Biochemist: The target is an enoyl-CoA hydratase from Pseudomonadota, possibly just one domain of it, and the binder is a 63-residue miniprotein.

Target sequence: MEMRWGLVPDMAGYPLWRGNVRDDVLRKLVYTNAEFSGAEACAMGFATETSEDPLARAMGLAEEIAGKNPEAVRAAKRLSNQLADSTDERLLLTESEEQTRIIGKANQMEAVMAFMERRAPSFSD

Starting binder: SLHFFAMAAKIILRARKKSKKAKTMEERKKIVKDAYEEIKKKGGVEEAKYVDVMYLLDLLVPH

A model of the two together, with the target as the first chain:
């Protein structure tokens, strides 16, 4: 519902936008019901990358990521998911724990060796 | 518009919950495809092009 009708606009996006779109930008847009372009949306943080076919682009990137060390990919995702909900101290501890679980393991050593040998890595999952 | 982004975010957040429980890439692909189709249906094909590729990618990355 619009602010014009004395109702609070639908703010279901706040969990995605907090940390990516500045709080003051969001307030301005909500209070003024401002229009904006796709380029402005990217600059404000609503999107990092857009595409003529976002689903196809996302699928291609996912295939590329599937060639990476899956343990490292999962660790990076866990750390990213904790960022908004963690204190600095807890986040640093989690980073240390995740790195300890990866360094020196078979997949991490394979990533290094494949890079040094200029070949595609072969990971176990 | 802010309305489009709020509608799209709601769909993506719902899909994130489903994606956390997915065990296979095929399940994740279905989740992201269904979410994007709903965004296109509700917001239109042209507006749907402004959905962040990275939010869709995150649905595909294993948990």
């Amino acid at each position: 519902m619009e602010m014009r009708w004395g109702l609070v606009p639908d703010m279901a996006g706040y969990p995605l936008w907090r940390g990516n779109v500045r709080d003051d930008v969001l307030r301005k847009l909500v209070y003024t019901n401002a229009e904006f372009s796709g380029a402005e949306a990217c600059a404000m943080g609503f999107a990092t990358e857009t595409s003529e076919d976002p689903l196809a682009r996302a699928m291609g990137l996912a295939e590329e990521i599937a060639g990476k060390n899956p343990e490292a990919v999962r660790a990076a995702k866990r750390l990213s998911n904790q960022l908004a909900d963690s204190t600095d101290e807890r986040l640093l501890l989690t980073e240390s724990e995740e790195q300890t679980r990866i360094i020196g393991k078979a997949n991490q050593m394979e990533a290094v060796m494949a890079f040094m040998e200029r070949r595609a890595p072969s990971f176990s999952d | 518009s802010l309305h489009f982004f709020a509608m799209a975010a709601k769909i993506i957040l719902r899909a994130r919950k489903k994606s956390k429980k997915a065990k296979t890439m095929e399940e994740r692909k279905k989740i992201v495809k269904d979410a994007y189709e709903e965004i296109k249906k509700k917001g239109g094909v042209e507006e749907a092009k402004y959905v962040d590729v990275m939010y869709l990618l995150d649905l595909l990355v294993p948990h």

What is the site like?

Structural biologist: It is largely helical, with nonpolar side chains such as the target's Leu16, Trp17, Leu55 and Leu61, and a loop from Phe46 to Glu52 that offers backbone hydrogen bonds. Every structure and outcome here is a computed prediction, untested by experiment. Each candidate is compared with the parent, the best design so far.

Biochemist: Take Phe5→Asp with Ala48→Val. Is the effect on affinity enhancing, neutral or detrimental?

Structural biologist: Neutral, by prediction. In the binder's first helix, Phe5 rests on the target's Phe36, Ala41 and Phe46, whereas Asp touches Trp17 instead. Position 48, in the third helix, only grazes the target's Pro54 either way. Losing the aromatic packing has no evident cost in this pair, and the parent stays.

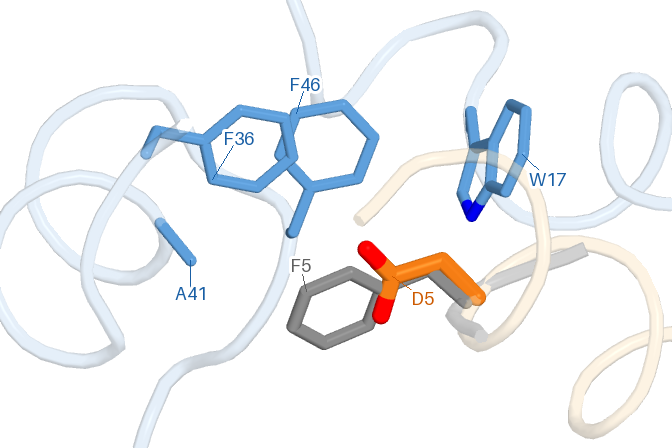
Phe5→Asp beside target Trp17, Phe36, Ala41 and Phe46, with the old side chain gray, the new one orange and target residues blue. The close-ups each come from a single predicted structure, whose polar contacts are dashed; only those that persist from model to model count as bonds in the text.

Biochemist: Does Tyr55→Trp raise binding?

Structural biologist: It doesn't; predicted binding is flat. Tyr55, in the fourth helix, lies against the target's Leu16 and hydrogen-bonds to its backbone and to Asn20. Trp keeps only the packing. Its larger ring may offset the missing bonds, but the mutation isn't kept.

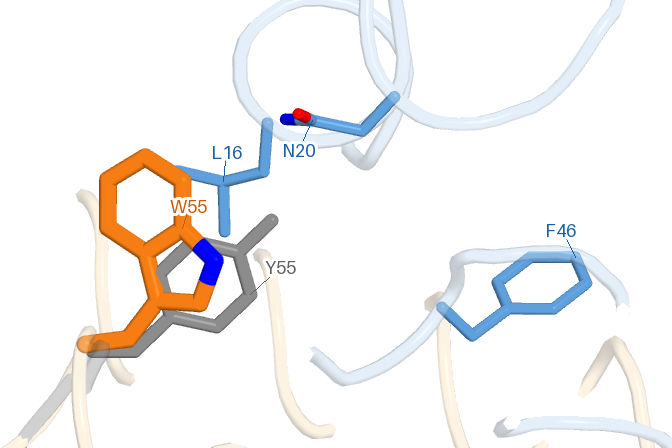
Tyr55→Trp with target Leu16, Asn20 and Phe46.

Biochemist: Is binding preserved, improved or reduced after Asp52→Asn?

Structural biologist: Preserved in the model. Asp52, in the loop before the fourth helix, hydrogen-bonds to the target's Thr48 and the backbone of Thr48 and Glu49. Asn still bonds to Thr48 but switches to the Phe46 backbone, and binder Val53 loses its backbone bond to Glu49. A similarly sized polar group seems to serve, and the parent is unchanged.

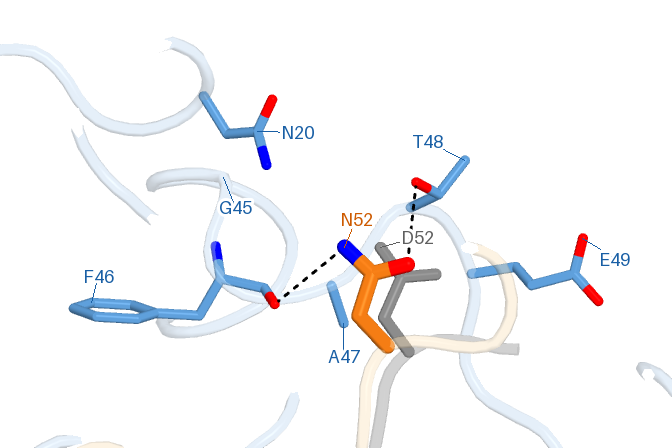
Asp52→Asn with target Phe46, Ala47, Thr48 and Glu49.

Biochemist: Would I regret ordering Lys33→Glu?

Structural biologist: Not really; binding is expected to be unchanged. This second-helix position trades contact with the target's Leu55 for Met59. Neither partner is charged, which may be why reversing the charge matters little. Lys stays.

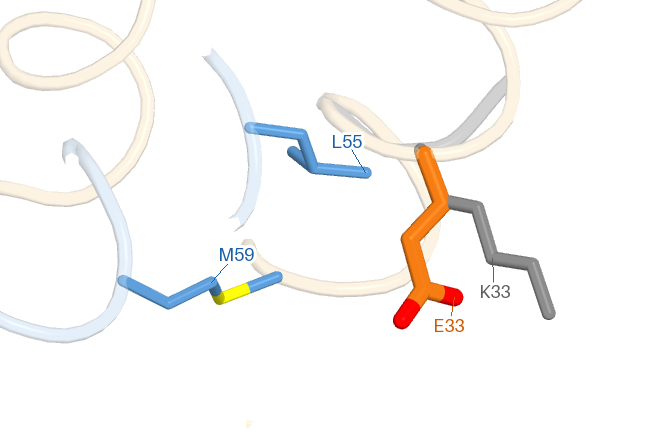
Lys33→Glu with target Leu55 and Met59.

Biochemist: Is Lys49→Gln a gain, a loss or neutral?

Structural biologist: Neutral, as computed. Lys49, in the third helix, forms a salt bridge with the target's Glu52. Gln keeps the contact without the charge pairing, so the bridge appears dispensable. The parent stands.

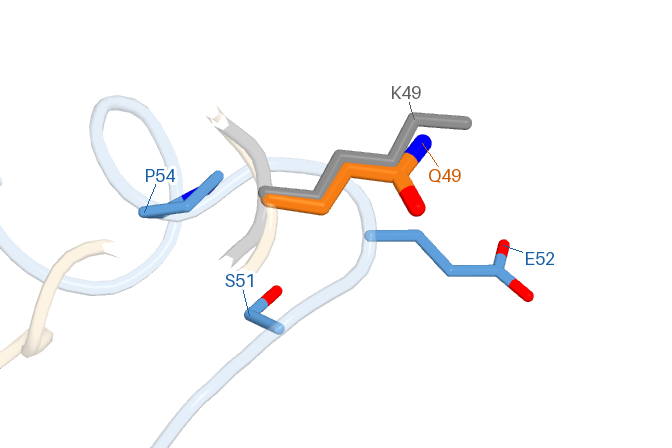
Lys49→Gln with target Ser51, Glu52 and Pro54.

Biochemist: What does Arg28→Leu do to binding?

Structural biologist: It strengthens predicted binding, and this becomes the parent. Neither side chain at this second-helix position touches the target steadily, and binder Asp52 even loses a hydrogen bond to the target's Thr48. The contacts don't explain the gain, though Leu might stabilize the binder's own fold.

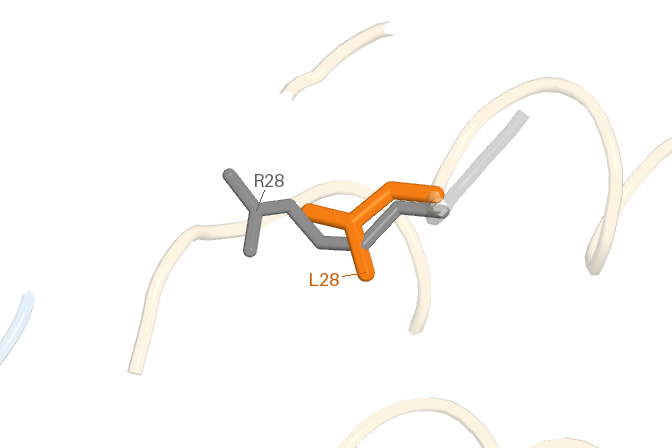
Arg28→Leu, with no target residue near enough to draw.

Biochemist: How would you classify Val53→Met, Leu56→Phe and Leu57→Lys together?

Structural biologist: Detrimental in the prediction, so they are dropped. All sit in the fourth helix. Met53 still touches the target's Pro54 and Ala58 but lacks Val's backbone bond to Glu49 and its packing on Glu49, Thr50 and Arg57. Phe56 leaves Pro54, and Lys57 abandons the target's Leu61, Ala62 and Ile65. A charge probably suits that greasy patch poorly, but no mutation can be blamed alone.

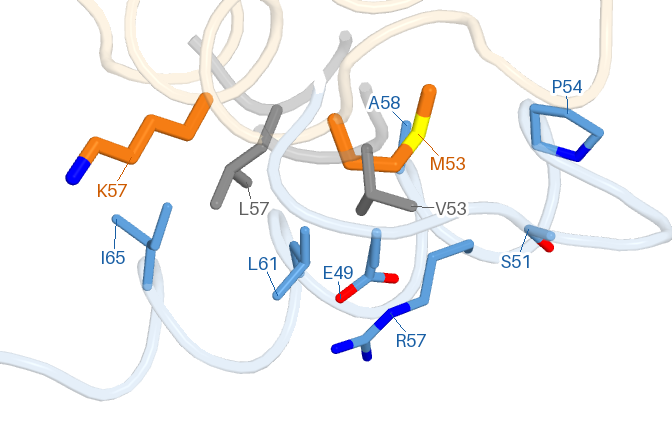
Val53→Met and Leu57→Lys with target Glu49, Pro54, Arg57, Ala58, Leu61 and Ile65.

Biochemist: Does Lys49→Leu with Val51→Lys raise binding?

Structural biologist: No, it lowers predicted binding, and the parent stays. Leu49 loses the target's Glu52 entirely. In the binder's loop, Val51 only brushes the target's Glu49 and Pro54, whereas Lys reaches Thr50. The binder also shifts, and its Tyr50 leaves the target's Gly38. Since Gln49 is tolerated, the missing salt bridge alone is an unlikely cause.

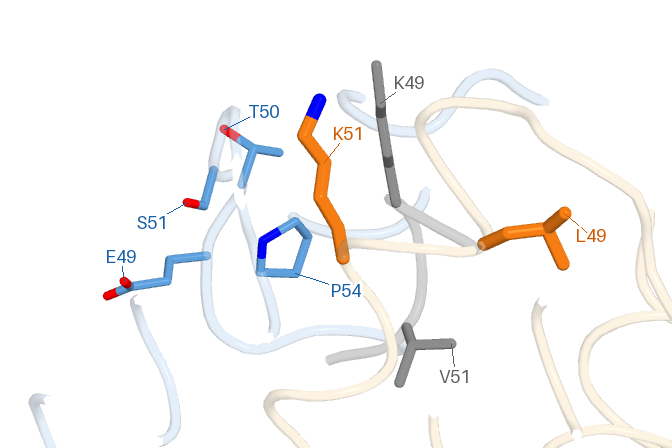
Lys49→Leu and Val51→Lys with target Glu49, Thr50, Ser51 and Pro54, the old binder overlaid on the new pose.

Biochemist: With Phe5→Pro and Met54→Ile, is binding preserved, improved or reduced?

Structural biologist: Improved, the model says, and both go forward. Pro5 keeps the target's Trp17, Phe36 and Phe46, giving up Ala41. Ile54, in the fourth helix, sits on the target's Thr48 as Met does. Binder Ser1 gains hydrogen bonds through its backbone to the target's Ala34 and Glu35. Proline near a helix's start may order that end of the chain, though either mutation could be responsible.

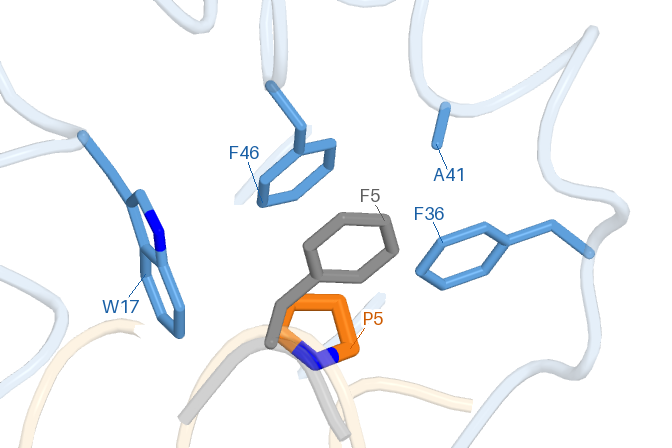
Phe5→Pro with target Trp17, Phe36, Ala41 and Phe46.

Biochemist: Is Ile54→Met with Leu57→Arg an order I'd regret?

Structural biologist: Probably; modelled binding gets worse, so neither is kept. Met54 moves from the target's Thr48 to Glu49 and Leu61. Arg57 retains Leu61 and Ile65 but swaps Ala62 for Ala58. Again a charge on that nonpolar patch accompanies a loss, although undoing Ile54 may contribute.

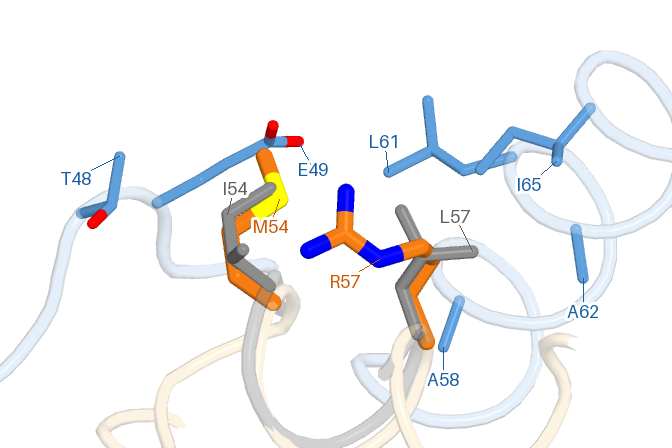
Leu57→Arg and Ile54→Met with target Thr48, Glu49, Ala58, Leu61, Ala62 and Ile65.

Biochemist: Label Leu56→Phe on its own: gain, loss or neutral?

Structural biologist: Predicted neutral, and Leu stays. Both side chains lean on the target's Pro54, so there seems to be room for either hydrophobe. That points to positions 53 and 57 as likelier causes of the earlier triple mutant's loss.

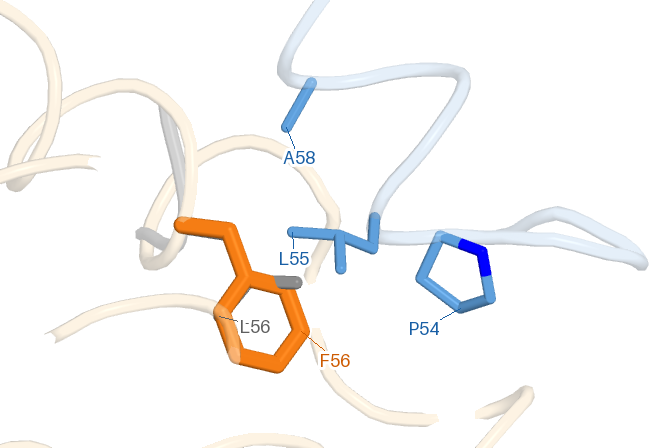
Leu56→Phe with target Pro54, Leu55 and Ala58.

Biochemist: What happens to binding with Asp58→Thr?

Structural biologist: It weakens greatly in the prediction, and Asp stays. This fourth-helix position keeps its backbone hydrogen bond to the target's Lys77, yet distant contacts go: binder Leu2, Pro5 and Val32 lose the target's Trp17, Phe36 and Leu55, respectively. The local contacts don't explain so large a drop. Perhaps negative charge near Lys77 matters, or β-branched Thr disturbs the helix.

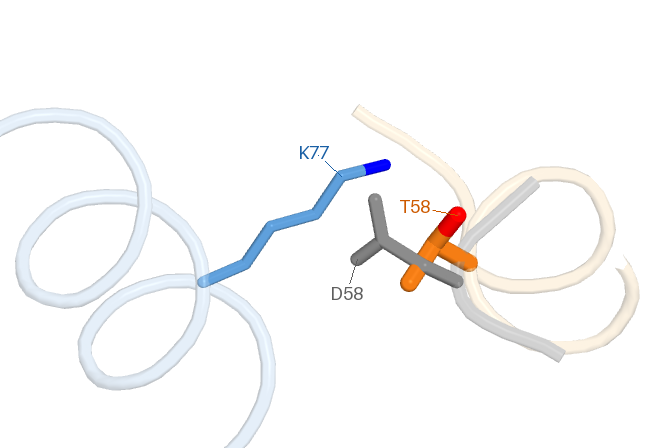
Asp58→Thr with target Lys77.

Biochemist: On the current parent, is Tyr55→Trp enhancing, neutral or detrimental?

Structural biologist: Enhancing, by prediction, and it is carried forward. As before, Trp packs on the target's Leu16 and gives up the hydrogen bonds to that backbone and Asn20. The contacts don't reveal why it helps now. The binder has since acquired Leu28, Pro5 and Ile54, so the benefit may depend on that background.

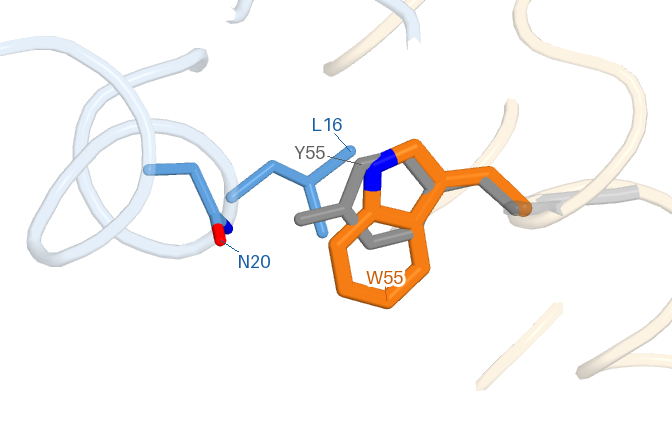
Tyr55→Trp with target Leu16 and Asn20.

Biochemist: Do Lys49→Glu and Asp52→Glu together raise binding?

Structural biologist: They don't; computed binding falls, and the parent stands. The binder's new Glu49 touches the target's Ser51 and Glu52, replacing a salt bridge with like charges. The longer side chain at binder position 52 still bonds to the target's Thr48, but both it and Val53 lose their bonds to the target's Glu49 backbone. Repulsion, a poorer loop fit or both could be responsible.

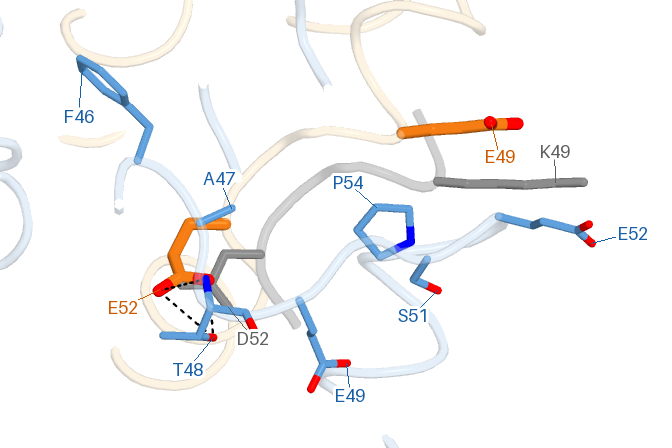
Asp52→Glu and Lys49→Glu with target Ala47, Thr48, Glu49, Ser51 and Glu52.

Biochemist: After Val32→Met, Tyr50→Gln and Asp52→Val, is binding preserved, improved or reduced?

Structural biologist: Sharply reduced in the model, so all are discarded. Met32, in the second helix, keeps the target's Leu55 and adds Met59. Gln50, in the third, still touches Gly38 but has no aromatic ring. Val52 retains only Ala47, and its side chain cannot hydrogen-bond. Binder Val53 also loses its backbone bond to the target's Glu49. Stripping those loop bonds is a plausible cause, though it isn't isolated.

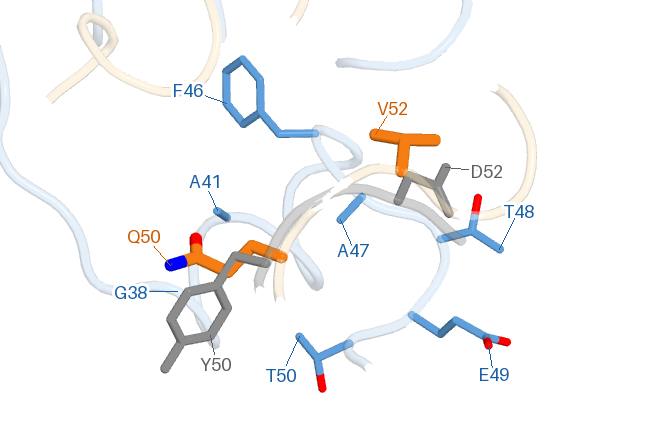
Tyr50→Gln and Asp52→Val with target Gly38, Ala47, Thr48, Glu49 and Thr50.

Biochemist: Would I regret ordering Ser1→Ala, Glu47→Asp and Asp52→Asn?

Structural biologist: No, predicted binding improves, and this becomes the parent. Ala1 gives up Ser's bonds to the target's Ala34 and Glu35, while binder Leu2 leaves Trp17 and pairs its backbone with the target's Arg4 and Gly6. In the third helix, Glu47 has no steady contact, but Asp packs on the target's Met3 and Trp5 and hydrogen-bonds to Trp5. Asn52 keeps the bond to the Thr48 backbone, though not to Glu49. Asn alone is neutral on the starting design, so the new grip on the target's N-terminal loop is the likelier explanation, with no single mutation credited.

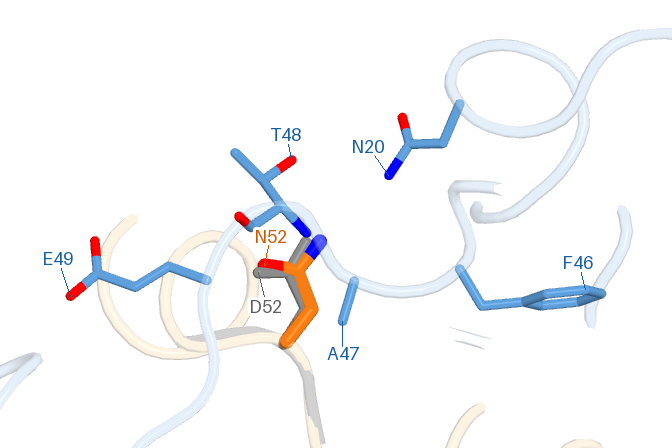
Asp52→Asn with target Phe46, Ala47, Thr48 and Glu49.

Biochemist: Which design is best overall?

Structural biologist: That last candidate, which is predicted to bind far better than the start, with a confidently modelled interface. It carries Ser1→Ala, Phe5→Pro, Arg28→Leu, Glu47→Asp, Asp52→Asn, Met54→Ile and Tyr55→Trp.

Final binder: ALHFPAMAAKIILRARKKSKKAKTMEELKKIVKDAYEEIKKKGGVEDAKYVNVIWLLDLLVPH

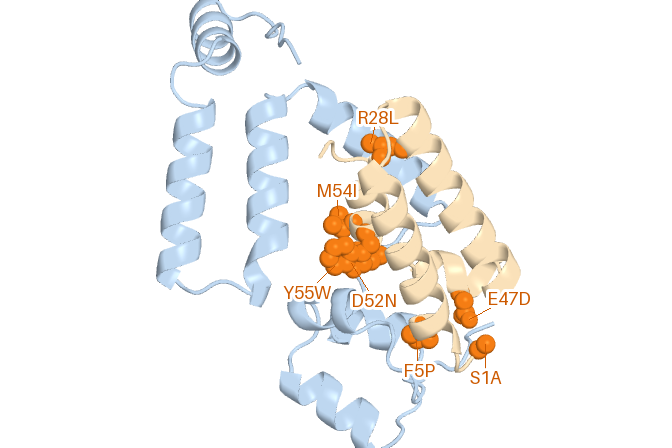
The final complex, with the target pale blue, the binder pale orange and side chains that differ from the start as orange spheres.

Biochemist: So what does this target want from a binder?

Structural biologist: The predictions favor nonpolar side chains along the binder's fourth helix: Val53 against the target's Pro54 and Ala58, Leu or Phe at 56, and Leu57 and Leu60 on the surface from Ala58 to Ile65. Trp55 on the target's Leu16 helps in the later background. Asp58 is worth keeping, and in the final model it forms a salt bridge with the target's Lys77.

They also favor a short polar residue, Asp or Asn, at binder position 52, beside Val53's backbone bond to the target's Glu49. At the target's N-terminal loop, the best design pairs Leu2 backbone to backbone and gathers Pro5, Asp47 and Tyr50 around the target's Trp5. Leu28 helps without touching the target, while positions 33 and 49 tolerate Glu and Gln, respectively.

The clearest thing to avoid is Thr58. Positive charge at 57, Glu or Val at 52, and Glu or Leu at 49 also look unfavorable, though they appear only alongside other mutations.